# Mutations in a nanobody directed at the ribonuclease P protein component

Target, the ribonuclease P protein component from Pseudomonadota: MISSDSSHQQRLRPSQRMHSARDFSACMQNGRRLNGALFRICVRFSSDPETPETPLARIGFAISRKVDKRAVVRNRLKRIAREMFRQHSDLLAGDYVVMAKTEAASADGQALRADLQRLLQRLSR

Starting nanobody (numbered sequentially, not by an antibody scheme): QVQLQESGGGLVQAGGSLRLSCAASGSIVSIDATTWYRQAPGKQREWVATMTRNGFKFYASSVEGRFTLSRDNAKNTVYLQMNSLKPEDTAVYYCNLYTTRGGYWGQGTQVTVSS

Predicted structure:
């Protein structure tokens, strides 16, 4: 089955990924919103009411087709965000939903990484 | 092992101010973040403001510009200064400490804003 190969190609372990549509919705509706120039992050901490207790930060993505119709562009944004998330091992435990602004579709990788760095360092220990 | 005491709530007219305190005592461990939540009758508890260990402050859009976090590390106390209060700010306000040993909750303090 070809579909099972995604797990051994992933840059994040399964425990670092959000799995539930309910958790995504809760984070986007009730989470803290951090706006960067190119990205937006919604965050719910493990200590927040009605949040799953998790020992670490988990990442999910909500990158709309309105950012770019082409999946290759959206997947590039997700890949860069996963890399930056992995590099911030001291993030406060909780659920992080990463969204992109339309300007992100045409931004170079250095700009994308710098924007995420500024956002994520505000959520580090 | 950690106990929280919220205080400073009460009845105030719209446009007025209150200062809430969240004082921690007991076996204090490293505090990663302090968060205020509020819950109005019949509504879900909502996040209001968070201060991280490194002093970054985050506010819900409904209170930004009107509410201000501060802390006194010597007293293990975080304050929420609430200015320009509106009737929709009426709620029970809860303090939560996110620590290396888990989260701790206070009992809540009532804030009532009359029009």

All structures and effects on binding were computed rather than measured.

## F58→L

Incorporating F58→L was predicted to reduce affinity relative to the starting design, which remained the template for further mutation. In the nanobody's CDR2, F58 had rested against target R32, L34, R122 and L123, whereas the leucine candidate could not be placed reliably. The broad aromatic ring probably covered these leucines and arginine stems better than a smaller, branched side chain could.

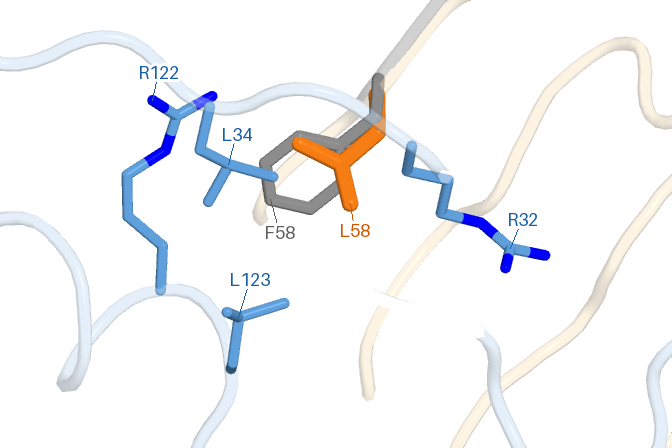
F58→L beside target R32, L34, R122 and L123, with the old side chain gray, the new one orange and target residues blue. Each close-up shows one of several predicted models, with close polar atoms joined by dashes; the text follows the consensus of the predictions, so the two can differ.

## N96→S

With N96→S, predicted recognition of the target deteriorated. N96, in CDR3, had only grazed target S47, and the serine candidate had no dependable binding mode. So marginal a contact did not explain the loss, and the template kept its asparagine.

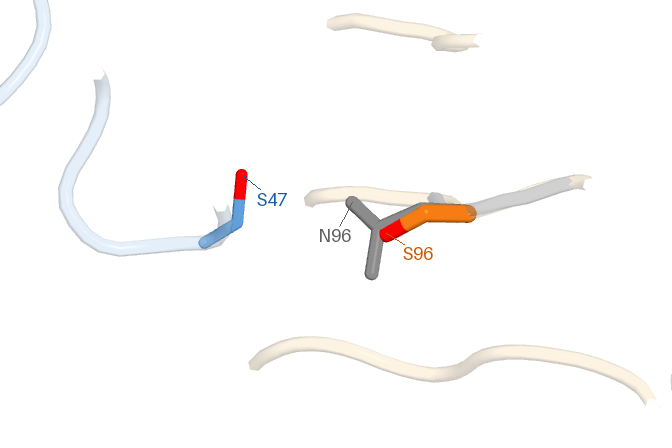
N96→S overlaid on the earlier pose, near target S47.

## F56→E

Owing to F56→E, the modelled complex strengthened, and this candidate became the template. The CDR2 phenylalanine had leaned on target R122; glutamate instead formed a salt bridge with it, suggesting that this arginine favored a complementary charge.

The nanobody also shifted, which may have contributed. Its A33, Y37 and W47 gained contact with target R125, S47 and F45, respectively, while its D32 lost contact with target L92 and both its packing and its salt bridge with R125.

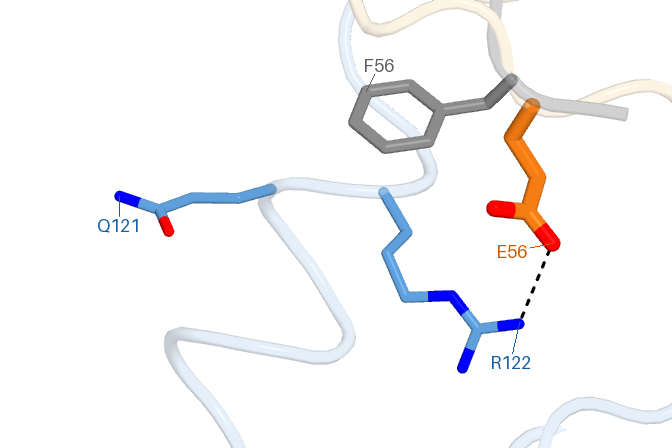
F56→E beside target Q121 and R122.

## R53→T

R53→T was expected to weaken the complex greatly, and it was discarded. From CDR2, R53 had formed a salt bridge with target D90, packed against and hydrogen-bonded to S124, and bonded to the R125 backbone. Threonine retained only the last of these, and the neighboring nanobody residue T52 lost its hold on target R122. A short, neutral side chain apparently could not replace arginine's reach and charge.

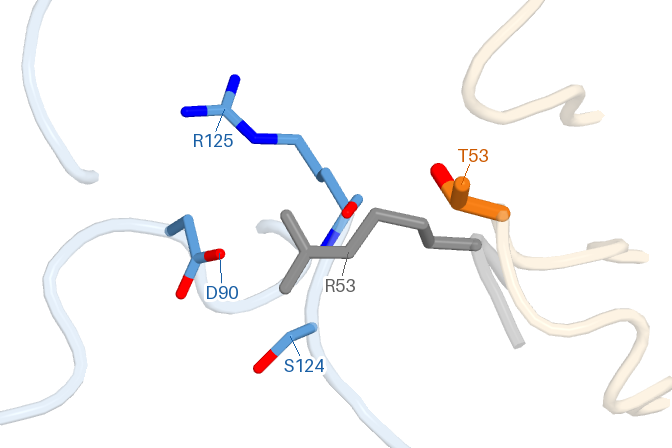
R53→T with target D90, S124 and R125.

## G103→E

The predicted effect of G103→E, judged against the template, was a large reduction in binding. This CDR3 glycine had lain just within reach of target E50, and the candidate had no reliable pose. Repulsion between the two glutamates was a plausible cause. The mutation was dropped.

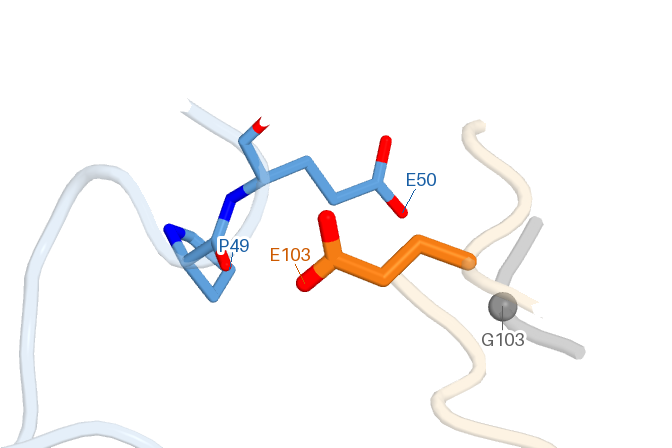
G103→E overlaid on the earlier pose, near target P49 and E50.

## Y98→I and G103→T

Incorporating Y98→I and G103→T, both in CDR3, sharply reduced predicted affinity, and neither was kept. Y98 had lain against target R125 and G103 had skirted target E50, but no convincing arrangement emerged for the candidate. Losing an aromatic face beside the arginine may have mattered, although the two effects could not be separated.

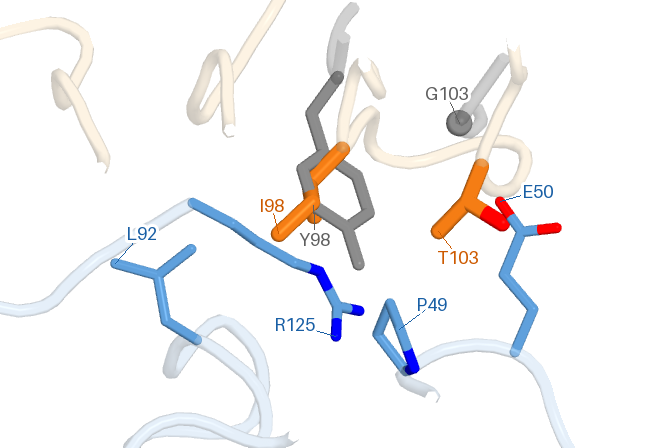
Y98→I and G103→T overlaid on the earlier pose, with target P49, E50, L92 and R125.

## E56→P

When E56→P was made, modelled recognition deteriorated severely, leaving the template unchanged. Proline removed the charge that had paired with target R122, and the candidate's position became uncertain. Because uncharged phenylalanine had supported a defined pose, proline's restriction of the CDR2 backbone may have added to the cost.

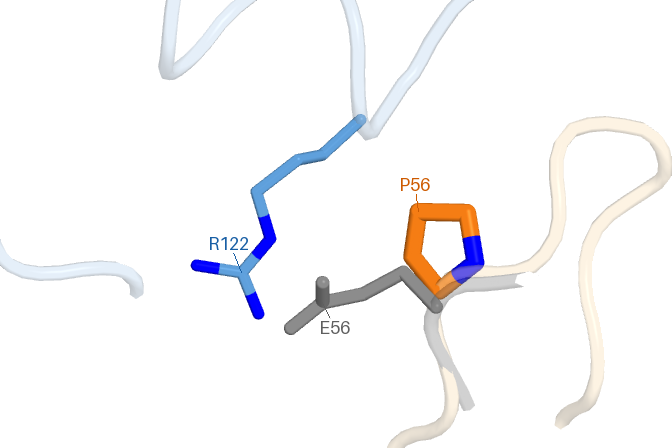
E56→P beside target R122.

## T52→D

Owing to T52→D, the predicted complex weakened greatly, and threonine was retained. T52 of CDR2 had nestled against target L92 and R122 and hydrogen-bonded to the R122 backbone. The aspartate candidate could not be positioned with confidence. A carboxylate was probably ill suited to lie between a leucine and a backbone carbonyl, despite the nearby arginine.

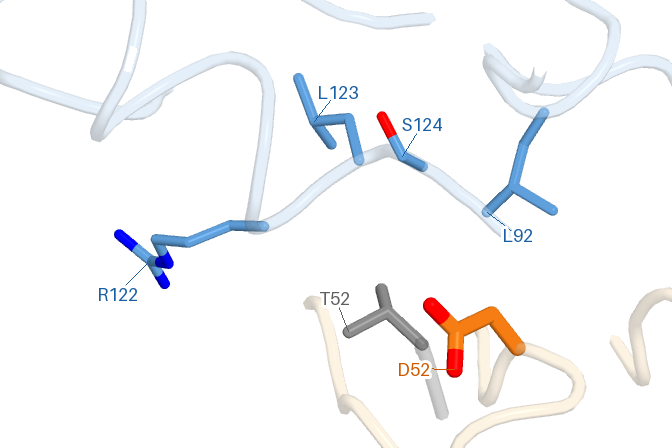
T52→D among target L92, R122, L123 and S124.

## R53→Y

R53→Y was expected to leave the complex far weaker, and it was set aside. The template's arginine had engaged target D90, S124 and R125, whereas tyrosine yielded no trustworthy pose. Its rigid, neutral ring offered no charge to D90, suggesting that size and a polar tip were insufficient.

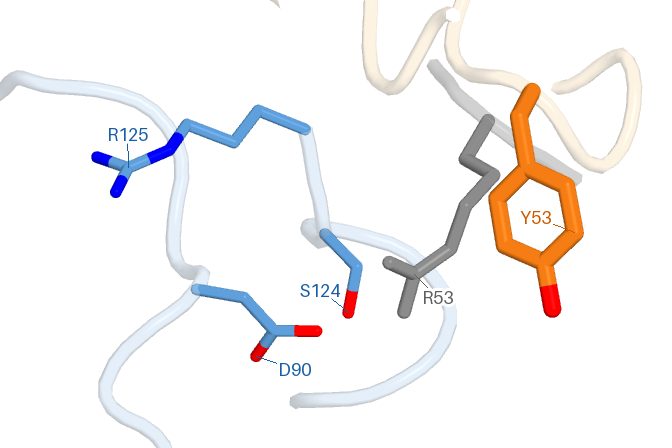
R53→Y overlaid on the earlier pose, with target D90, S124 and R125.

## D32→E

The computed effect of D32→E on binding was essentially neutral, so the template stood. Both aspartate and glutamate at this CDR1 position made only glancing contact with target R125. Lengthening the acid did not restore the starting design's salt bridge.

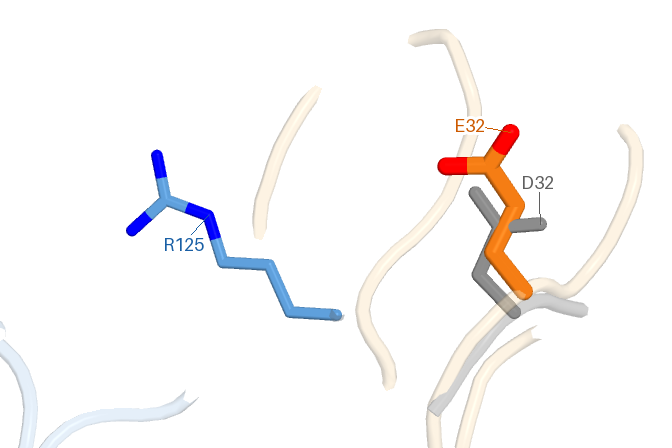
D32→E beside target R125.

## D32→S and G103→S

Incorporating D32→S and G103→S boosted predicted affinity, and both passed into the new template. Nanobody S32 hydrogen-bonded to the backbone of target R125, which aspartate had merely brushed. In CDR3, S103 made no persistent contact, where glycine had grazed target E50. The new bond offered a plausible explanation, but neither mutation was tested alone.

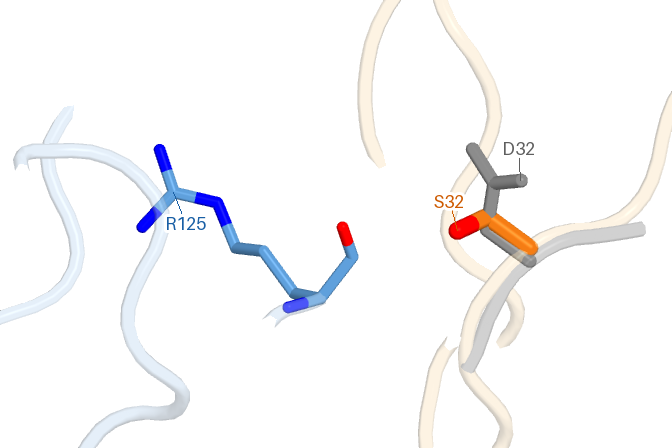
D32→S beside target R125.

## S32→Y and Y98→D

With S32→Y and Y98→D, predicted recognition deteriorated markedly, and both were rejected. Nanobody Y32 lay against target R125 but lacked serine's backbone hydrogen bond. At position 98, aspartate exchanged tyrosine's packing against target L92 and R125 for a salt bridge with R125.

Elsewhere, nanobody E56 gained packing against target R122, but A33 lost contact with target R125, W47 with target R32, and T52 its bond to the R122 backbone. The added charge pair apparently did not offset these losses, which could not be assigned to either mutation.

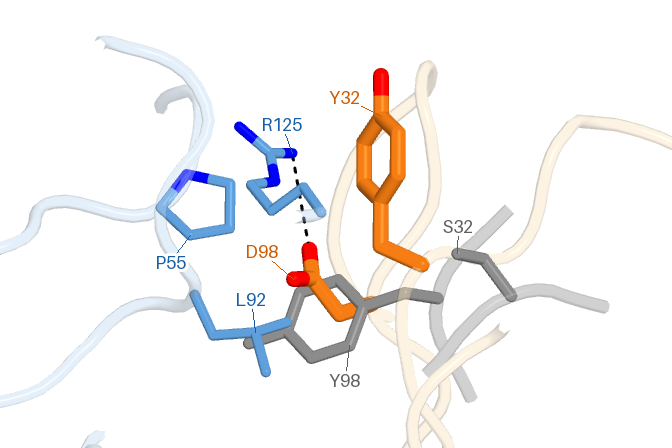
S32→Y and Y98→D with target P55, L92 and R125, the earlier nanobody overlaid on the new pose.

## A33→S

After A33→S, the modelled complex stayed about as strong as before. Either small CDR1 side chain rested against target R125, and the added hydroxyl found no new partner. The template kept alanine.

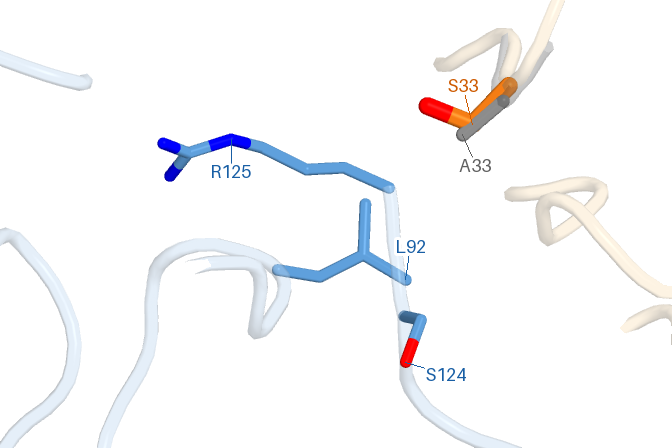
A33→S near target L92, S124 and R125.

## R53→L and S103→G

Together, R53→L and S103→G were expected to weaken the complex, and neither was carried forward. Leucine preserved the packing and backbone-to-backbone bond with target S124, but lost the D90 salt bridge, the other S124 hydrogen bond and all contact with R125. Neither serine nor glycine at nanobody position 103 touched the target consistently. Arginine's removal was the likelier cause, in keeping with its earlier replacements, although it was not isolated here.

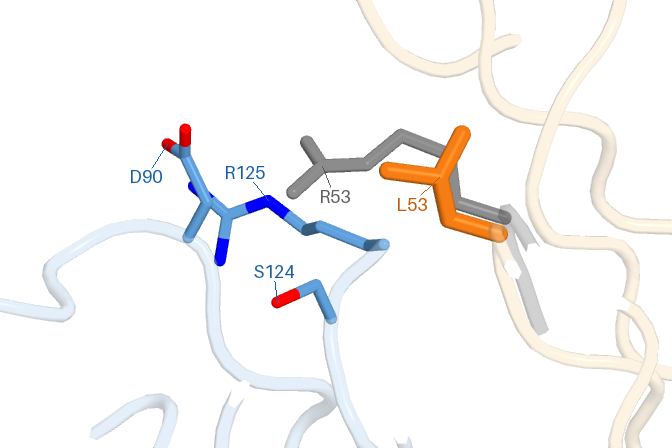
R53→L with target D90, S124 and R125.

## Y59→F and S103→T

The predicted effect of Y59→F with S103→T was close to neutral, and the template was unchanged. CDR2 residue 59 bonded to target R32 through its own backbone, so the interaction survived removal of the hydroxyl. T103, like serine, made no lasting contact. Its tolerance here pointed toward Y98→I as the costlier mutation in the earlier pairing with G103→T, albeit on a different template.

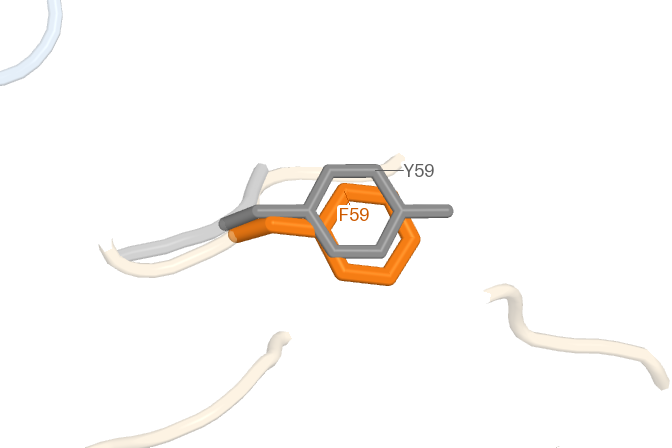
Y59→F, with no target residue close enough to be drawn.

## T52→S

Incorporating T52→S raised predicted affinity, and the candidate replaced the template. Serine kept the hydrogen bond to the backbone of target R122 while giving up threonine's packing against L92 and R122. Nanobody E56, meanwhile, gained packing against R122. Removing the methyl group may have let CDR2 settle more favorably while preserving a neutral hydrogen-bond donor, which aspartate had lacked.

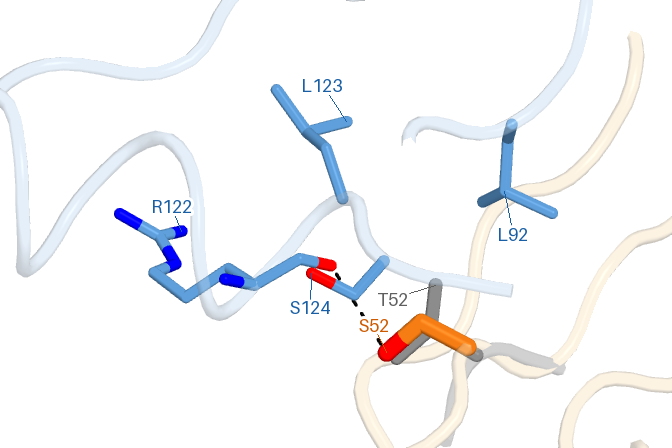
T52→S among target L92, R122, L123 and S124.

## The resulting design and the target's preferences

The best design carried D32→S, T52→S, F56→E and G103→S. It was predicted to bind far better than the starting nanobody, with a confidently modelled interface.

Final sequence: QVQLQESGGGLVQAGGSLRLSCAASGSIVSISATTWYRQAPGKQREWVATMSRNGEKFYASSVEGRFTLSRDNAKNTVYLQMNSLKPEDTAVYYCNLYTTRGSYWGQGTQVTVSS

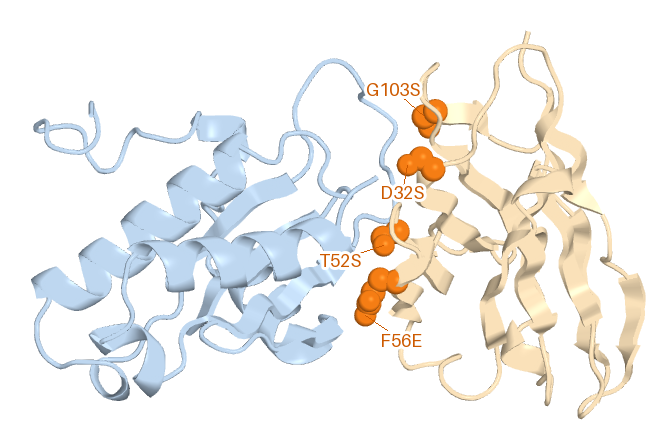
The final complex, with the target pale blue, the nanobody pale orange and side chains differing from the start shown as orange spheres.

The predictions favored a binder that gripped the target's C-terminal stretch, Q121 to R125, chiefly through CDR2. That loop called for arginine at 53 to pair with target D90 and bond to S124 and R125, glutamate at 56 to pair with target R122, and a small hydroxyl side chain at 52 to reach the R122 backbone. Phenylalanine at 58 covered target R32, L34, F45 and L123. Outside CDR2, the favored residues were serine at 32, a small side chain at 33 and tyrosine at 98, all meeting target R125, although the evidence for the serine and tyrosine came from paired mutations. Nanobody framework residues Y37, W47, E64 and W105 added contacts along target R32 and F45 to P49, but were never varied.

The predictions disfavored replacing nanobody R53, shortening F58 to leucine or N96 to serine, placing proline at 56, and introducing aspartate at 52 or glutamate at 103. Despite the target's many arginines, an added acid was favored only at position 56, where it formed a salt bridge while the surrounding interface held together.